The target is a chemoreceptor zinc-binding domain-containing protein from Pseudomonadota, and the binder is an 87-residue minibinder. Every structure here is computed, and every change in binding reflects how a structure prediction model rates that variant's interface, with nothing measured.

Target sequence: MVHTHTAHDPVLDHSRRMTKEEALRQVRLAKSSHIRWRAYVQAMVAGLKIEEKRAPIHHKECDFGHWFYNDGFRAFGHWQIYQDVEYSHELLHAVYQLVFNACGNGEQARAAALAEQLVGISHSLLEAIALLEEEMQASSQELF

Starting binder: MAKKFSEEEFEEIIREMARLAGVEDDEELIRKIMKYARKSPHMLDQLNAARNLDEVLDSEYSERIERFKKVQLRILKRRLKRFEARQ

Here is the predicted structure of the unmutated complex.
């Protein structure tokens, strides 16, 4: 696709290139934020009172999702492993919605069973993120 | 805690994932994946999730669960491939 801009534009071209190092930093931040999110979900299942903002239900609202579904998606959304991370993360939040509802309804046995599945999905997500990181490291081209 | 898989249950879920990913005929791959998966500290949790999601979630999630199983096999294949490349 031909990139267009005018010679008289007072603002520099806002097409942002993402370096390999910047992308790797964002992926590592995303991994850390997911681990924090999971810890809050596990505390909620254990009966602790957790503010929703610490474990957002919607996948695009957690710290992981802010970069992943915006800048990250624009740069890497065509990579198969990126799509695998996206899908695992969306499923994770869908199951979390069910855990959240079960907790709110006093269905602790169901909440615990769903949370056990959430842990398994989380481990799969972390493996996919690790593979994404490795693919980024192996890339020899400017990313984006 | 994860329940103990019978040998048949363990093989069944891996073969289901291979079928969904279109590699059900690759017996060498399936054998290697089973061997590798048994040694992974988190693999039992991942396989347990893949197996149990159909039982715990409503049928409206069926497509999502099938895609998740394909993702699991893709992850296992990539891990196995790198493990073998370092031998």
């Amino acid at each position: 696709m031909v990139h267009t801009h005018t010679a008289h534009d007072p603002v520099l071209d806002h097409s942002r290139r993402m370096t390999k190092e910047e992308a790797l930093r964002q992926v590592r931040l995303a991994k850390s934020s997911h681990i924090r999110w999971r810890a809050y979900v596990q505390a909620m299942v254990a009966g602790l009172k957790i503010e929703e903002k610490r474990a957002p239900i919607h996948h695009k609202e957690c710290d992981f999702g802010h970069w992943f579904y915006n800048d990250g998606f624009r740069a890497f959304g065509h990579w198969q492993i990126y799509q695998d991370v996206e899908y695992s993360h969306e499923l994770l939040h869908a199951v979390y919605q069910l855990v959240f509802n079960a907790c709110g309804n006093g269905e602790q046995a169901r909440a615990a069973a769903l949370a056990e599945q959430l842990v398994g999905i989380s481990h799969s997500l972390l493996e996919a993120i690790a593979l994404l990181e490795e693919e980024m490291q192996a890339s020899s081209q400017e990313l984006f | 805690m994860a329940k103990k898989f019978s040998e048949e249950e363990f093989e069944e879920i891996i073969r289901e994932m291979a079928r969904l990913a279109g590699v059900e005929d690759d017996e060498e791959l399936i054998r290697k994946i089973m061997k590798y998966a048994r040694k992974s500290p988190h693999m039992l949790d991942q396989l347990n999730a893949a197996r149990n999601l159909d039982e715990v979630l409503d049928s409206e999630y069926s497509e999502r669960i099938e895609r998740f199983k394909k993702v699991q096999l893709r992850i296992l294949k990539r891990r196995l491939k790198r493990f073998e490349a370092r031998q």

The starting design lays its third and fourth helices across a helical face of the target. From the third helix, binder D45 hydrogen-bonds to target H123, A49 sits over target G120, and L53 and V56 cover target I121 and L114. From the fourth, binder F68 rests among target L91, I121 and S124, while binder R74, R78, R79 and R82 form salt bridges with target D84, E135, E127 and E134. Each step mutates the binder and is compared with the reference, the best design up to that point.

What happens with L53->P, R67->Q and F68->I?

Result: The modelled interface deteriorates sharply. In the reference, L53 lies against target Q117 and I121, R67 against target Y87, and F68 against target L91, I121 and S124. The variant cannot be placed reliably, so its contacts are unknown. Proline may distort the third helix and isoleucine may underfill the aromatic site, but neither is tested alone.

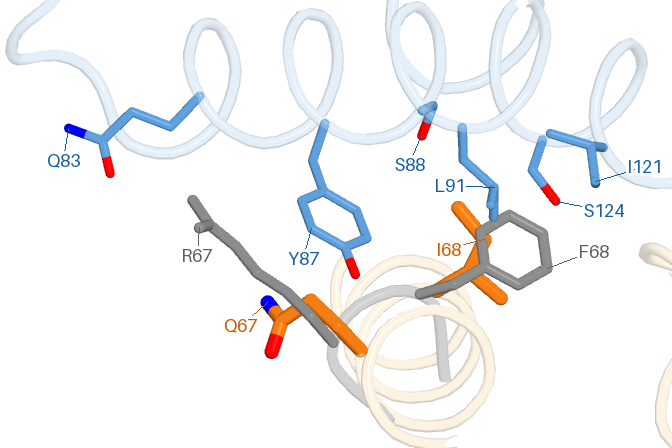
F68->I and R67->Q near target Y87, L91, I121 and S124, with old side chains gray, new ones orange and target residues blue. Dashes in these pictures mark polar contacts in a single prediction; the discussion ignores those that don't recur across predictions.

How do L57->E and R78->H fare?

Result: The pair is predicted to destabilize the complex greatly. L57, in a binder loop, grazes target V95, L98 and L114, whereas glutamate makes no lasting contact. H78 keeps target L131 but gives up target I81 and the salt bridge to E135. A charge beside a hydrophobic patch is a plausible cause, though the two effects are not separated.

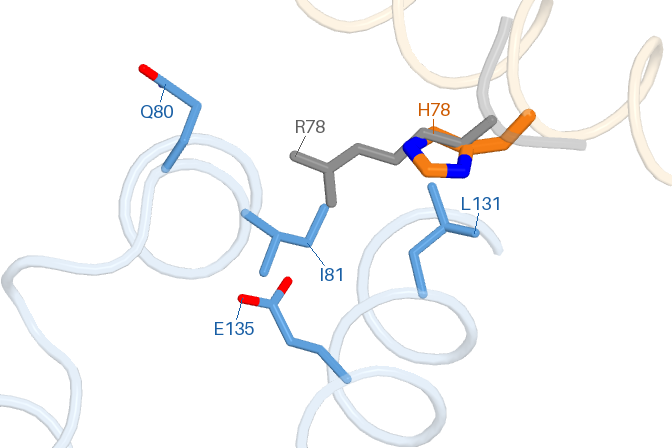
R78->H beside target I81, L131 and E135.

What do D45->S and N48->Q do in the third helix?

Result: They are predicted to stabilize the complex, and this variant becomes the reference. Serine keeps the hydrogen bond to target H123 without aspartate's additional packing. N48 brushes target E116 and Q117, and Q48 only Q117. The contacts do not explain the gain, although shedding a negative charge may suit this acidic surface.

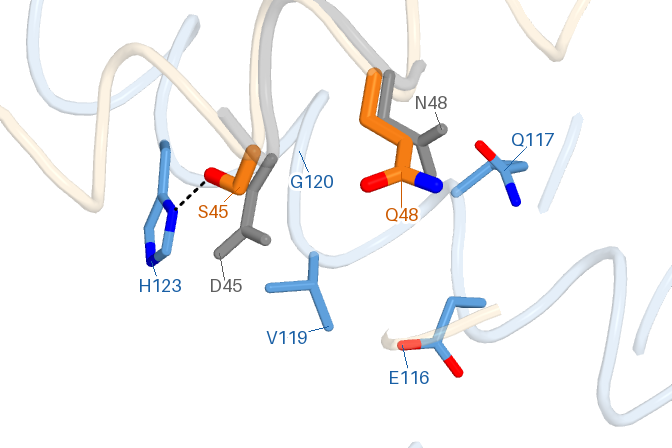
D45->S and N48->Q with target E116, Q117 and H123.

What comes of R78->P and R82->E, near the binder's C-terminus?

Result: The modelled interface is essentially unchanged, and the reference stays. P78 still touches target L131 but has no salt bridge to E135. E82 replaces the salt bridge to target E134 with two negative charges close together. That even a proline and a charge reversal are tolerated suggests this end of the helix contributes little.

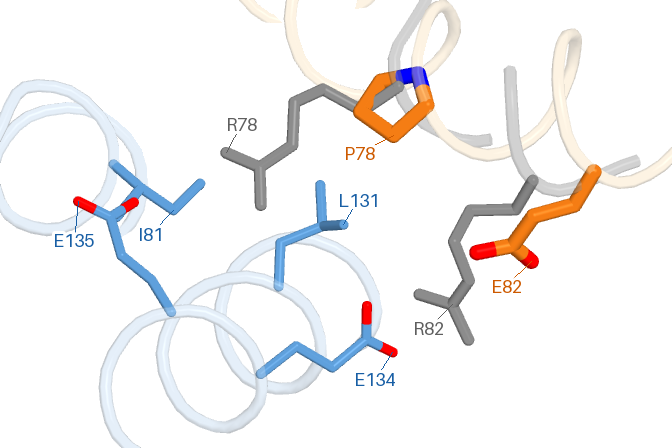
R78->P and R82->E facing target L131, E134 and E135.

How does the complex respond to L57->I and R74->V?

Result: These mutations are predicted to be highly damaging. I57 settles against target L98, which leucine only skims. V74 hardly reaches target D84, whereas arginine forms a salt bridge with it and leans on target Q80. Binder S45 also loses its hydrogen bond to target H123. The missing polar partner for D84 may matter, but I57 could share the blame.

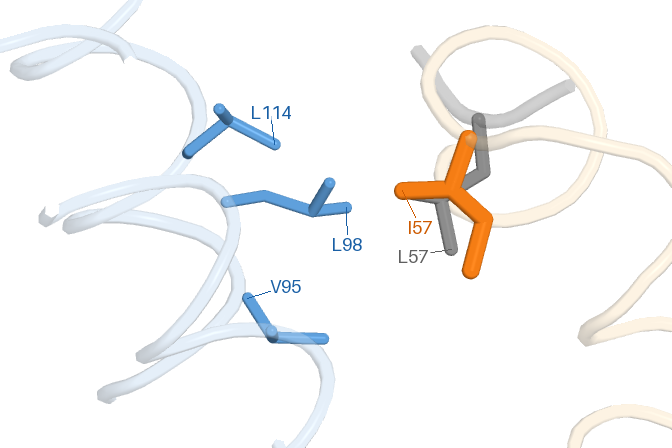
L57->I beside target V95, L98 and L114.

What follows from H42->L and R79->Y?

Result: The modelled interface deteriorates. Leucine moves loop position 42 from target H123 to E127. Y79 hydrogen-bonds to target E127, but lacks arginine's salt bridges to E127 and E134 and its contact with L131. Either the departure from H123 or the bulky neutral ring could be responsible.

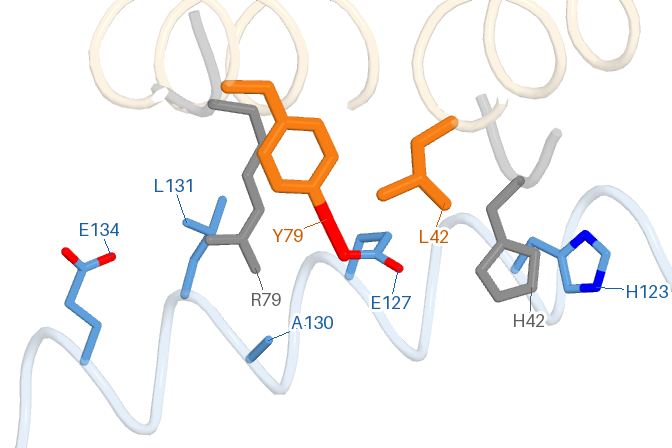
R79->Y and H42->L around target H123, E127, L131 and E134.

What is the effect of Q46->N, L53->S and L57->I?

Result: A large destabilization is predicted. N46 stays against target H123 and S124 and adds hydrogen bonding to S124. S53 hydrogen-bonds to target Q117 but abandons I121, while I57 only skirts the patch around target L98. Binder H42 also leaves target H123. The new hydrogen bonds may be poor compensation for the hydrophobic cover of L53.

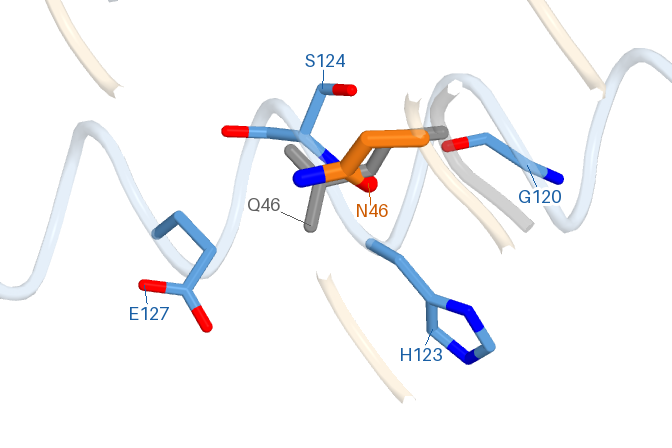
Q46->N near target H123, S124 and E127.

What happens with A49->P and R79->H?

Result: The modelled interface deteriorates severely. P49 touches target I121 as well as G120, and H79 trades arginine's salt bridges for a hydrogen bond to target E127. Nearby, binder H42 and S45 both let go of target H123. Proline cannot donate a backbone hydrogen bond, so it may disturb the third helix, though this step alone cannot establish that.

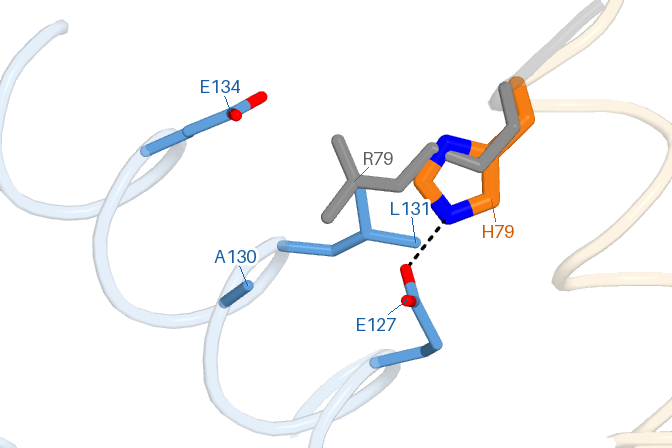
R79->H with target E127, L131 and E134.

What does Y61->D do in the fourth helix?

Result: On its own, it is predicted to be very damaging. Tyrosine rests on target L98, while aspartate finds no stable partner. Binder L53 also slips from target Q117, and binder V56 loses a backbone hydrogen bond to target R110. A short, charged side chain appears ill suited to covering this hydrophobic spot.

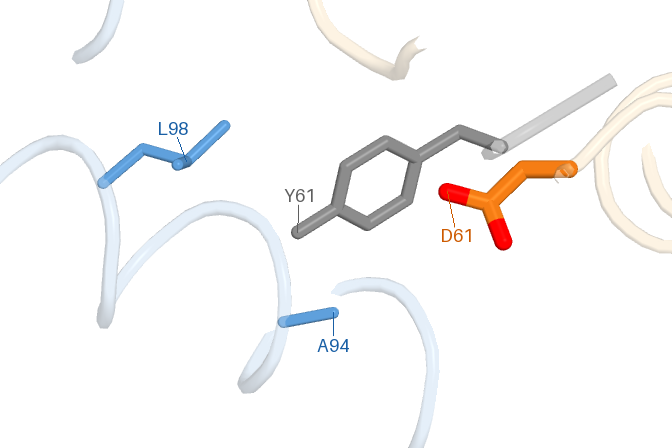
Y61->D beside target A94 and L98.

How does Q46->R fare in the third helix?

Result: This mutation is predicted to be advantageous and is carried into a new reference. Arginine keeps glutamine's contacts with target H123 and S124 and extends to E127. Its length and positive charge probably suit that acidic neighbor, although no salt bridge appears.

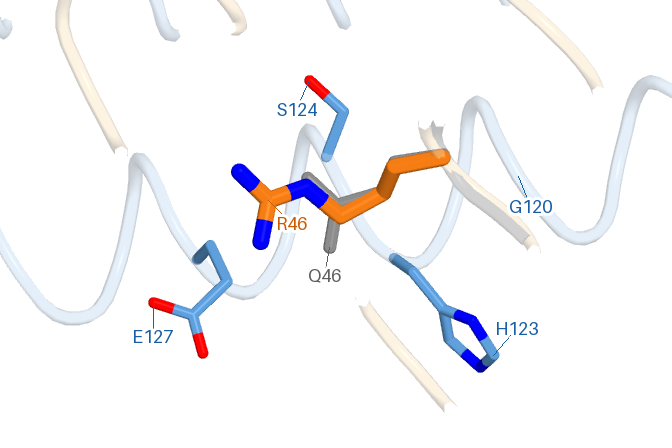
Q46->R alongside target H123, S124 and E127.

What comes of M1->G, V56->M and R74->H?

Result: The modelled interface improves, and all three mutations join the reference. Position 1 has no regular contact before or after. M56 gives up valine's backbone hydrogen bond to target R110 but spreads from L114 to A113 and Q117. H74 stays on target Q80 and replaces the salt bridge to D84 with a hydrogen bond and packing. Binder L53 and L57 gain contact with target V95 and L98, respectively. Fuller hydrophobic coverage may explain the gain, but no single mutation can be credited.

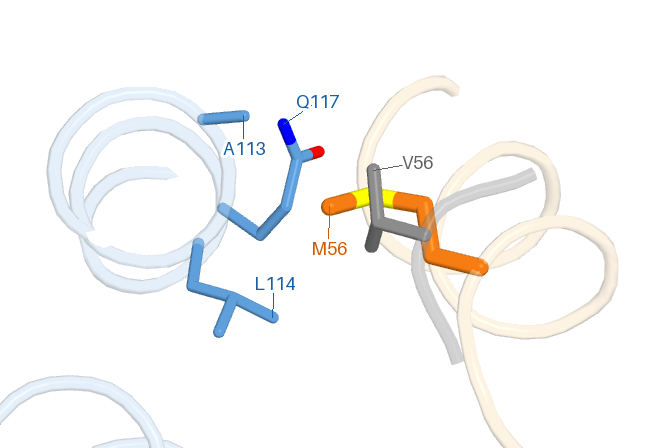
V56->M against target A113, L114 and Q117.

What follows from A49->H, H74->F and R79->V?

Result: Together they are predicted to destabilize the complex strongly. H49 adds a hydrogen bond to target Q117 but puts a ring over G120, where alanine fits closely. F74 cannot hydrogen-bond to target D84 and scarcely meets it, and V79 touches target E127 without a salt bridge. Binder H42, S45 and R46 all lose target H123, which suggests that the larger residue at 49 displaces the third helix.

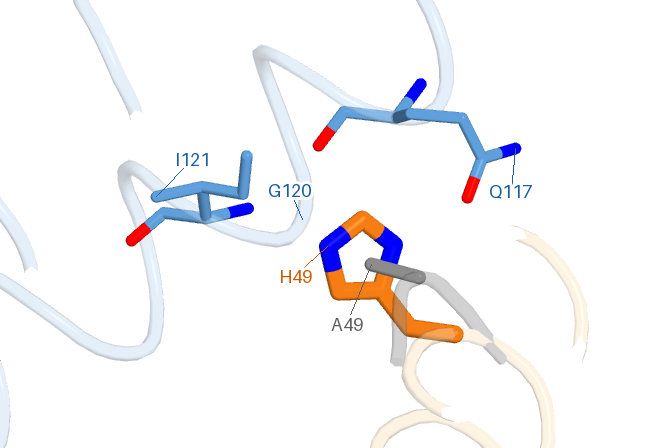
A49->H over target Q117, G120 and I121.

What is the effect of R82->H?

Result: It is predicted to be neutral, so the reference is kept. Arginine forms a salt bridge with target E134, while histidine has no persistent contact. Like the earlier glutamate here, this suggests the salt bridge is dispensable.

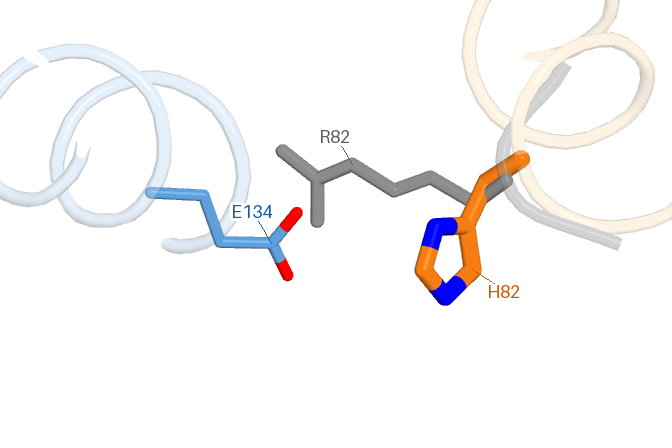
R82->H near target E134.

How does the complex respond to L53->V, F68->V and H74->Y?

Result: The modelled interface deteriorates greatly, and the binder shifts on the target. V53 keeps target V95 and I121 but exchanges Q117 for L91. V68 leaves target L91, I121 and S124 for S88, and Y74 moves from target Q80 and D84 to L131. Shrinking two central hydrophobic residues probably loosens the fit, though the tyrosine may contribute.

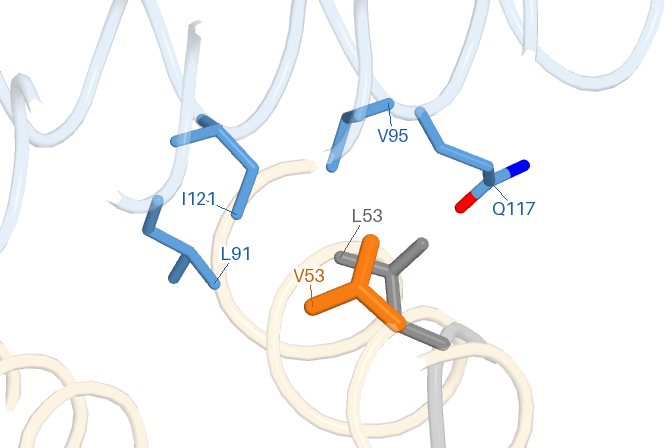
L53->V among target L91, V95, Q117 and I121.

What does R79->H do by itself?

Result: It is predicted to be tolerated, with no clear gain, and is not carried forward. Histidine loses the salt bridges to target E127 and E134, but hydrogen-bonds to E127 and still touches L131. This points to A49->P as the likelier cause of the loss when the two were paired, although the reference has since changed.

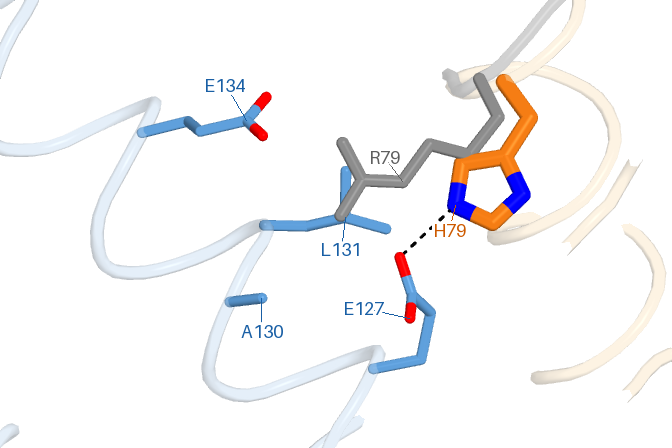
R79->H next to target E127, L131 and E134.

What happens with R64->N, I75->V and R78->I in the fourth helix?

Result: The modelled interface holds level, and the reference remains. R64 only brushes target L91 and A94, and N64 only L91. V75 preserves isoleucine's contacts with target E127 and L131. I78 keeps target L131 while losing I81 and the salt bridge to E135. With both proline and isoleucine tolerated at 78, L57->E becomes the stronger suspect for the earlier loss alongside R78->H.

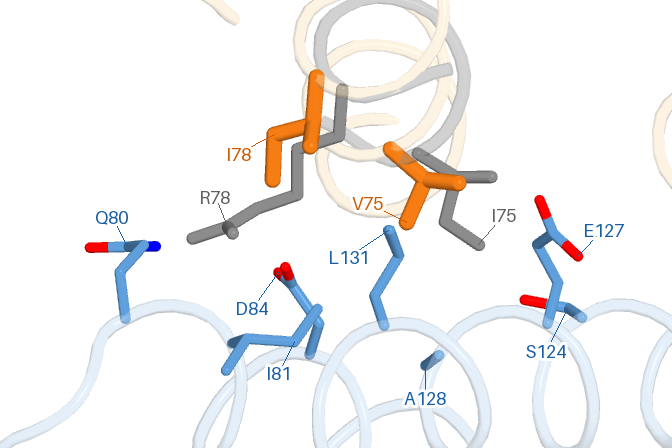
I75->V and R78->I near target I81, E127, L131 and E135.

How do K3->H, V71->H and H74->L fare?

Result: The combination is predicted to be damaging. Position 3 stays clear of the target. H71 keeps valine's contacts with target D84 and Y87 and adds a hydrogen bond to D84, but L74 loses both D84 and Q80. Binder R78 also drops its salt bridge to target E135. A hydrogen bond from 71 may be unable to replace what H74 provides.

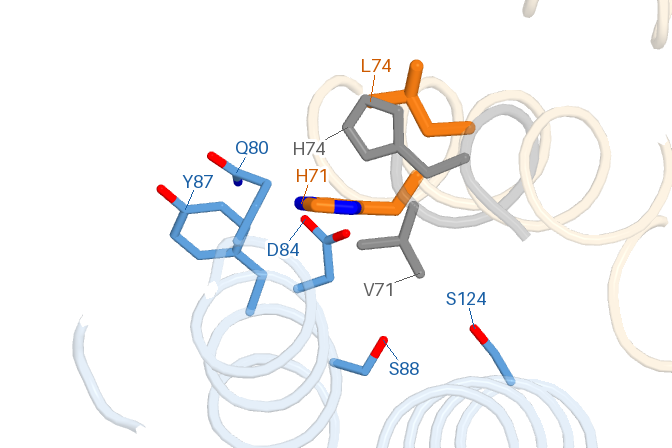
V71->H and H74->L around target Q80, D84 and Y87.

What comes of R46->F, R64->Y and I75->L?

Result: They are predicted to destabilize the complex, despite several new contacts. F46 touches target E127 in addition to H123 and S124, and Y64 lies against target E90, L91 and A94. L75 keeps target E127 but swaps L131 for A128. Meanwhile binder H42 and S45 lose target H123, and binder R79 loses target L131. The bulkier residues may nudge the helices out of place, but their effects cannot be separated.

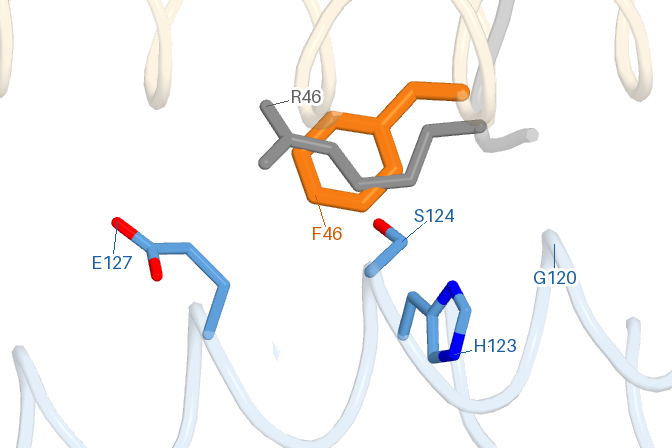
R46->F beside target H123, S124 and E127.

The best design overall carries M1->G, D45->S, Q46->R, N48->Q, V56->M and R74->H. Its modelled interface is confidently placed and far better than that of the starting design.

Final binder: GAKKFSEEEFEEIIREMARLAGVEDDEELIRKIMKYARKSPHMLSRLQAARNLDEMLDSEYSERIERFKKVQLHILKRRLKRFEARQ

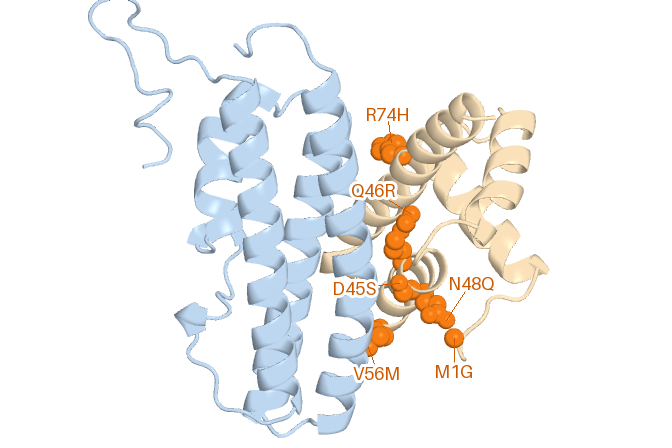
The whole final complex, with the target pale blue, the binder pale orange and side chains that differ from the start as orange spheres.

For this target, the predictions favor a hydrophobic center with polar edges. Binder L53, M56, L57, Y61 and F68 cover the patch formed by target L91, V95, L98, L114 and I121. The evidence is most direct for Y61, but every variant with smaller residues at 53 or 68, or a replacement for L57, also fares much worse in the model. Binder position 49 appears to need a small, helix-friendly residue over target G120.

At one edge, the predictions favor binder H42 and S45 against target H123, with R46 beside them. At the other, they favor histidine or arginine at binder position 74 as a polar partner for target D84, since valine, leucine, phenylalanine and tyrosine appear there only in poorer variants. Binder positions 78 and 82 are permissive, 79 accepts histidine, and the salt bridges to target E134 and E135 seem optional. The modelled outcomes argue against proline in the third helix, acidic residues facing the hydrophobic patch, and new contacts gained at the expense of central packing or the hold on target H123.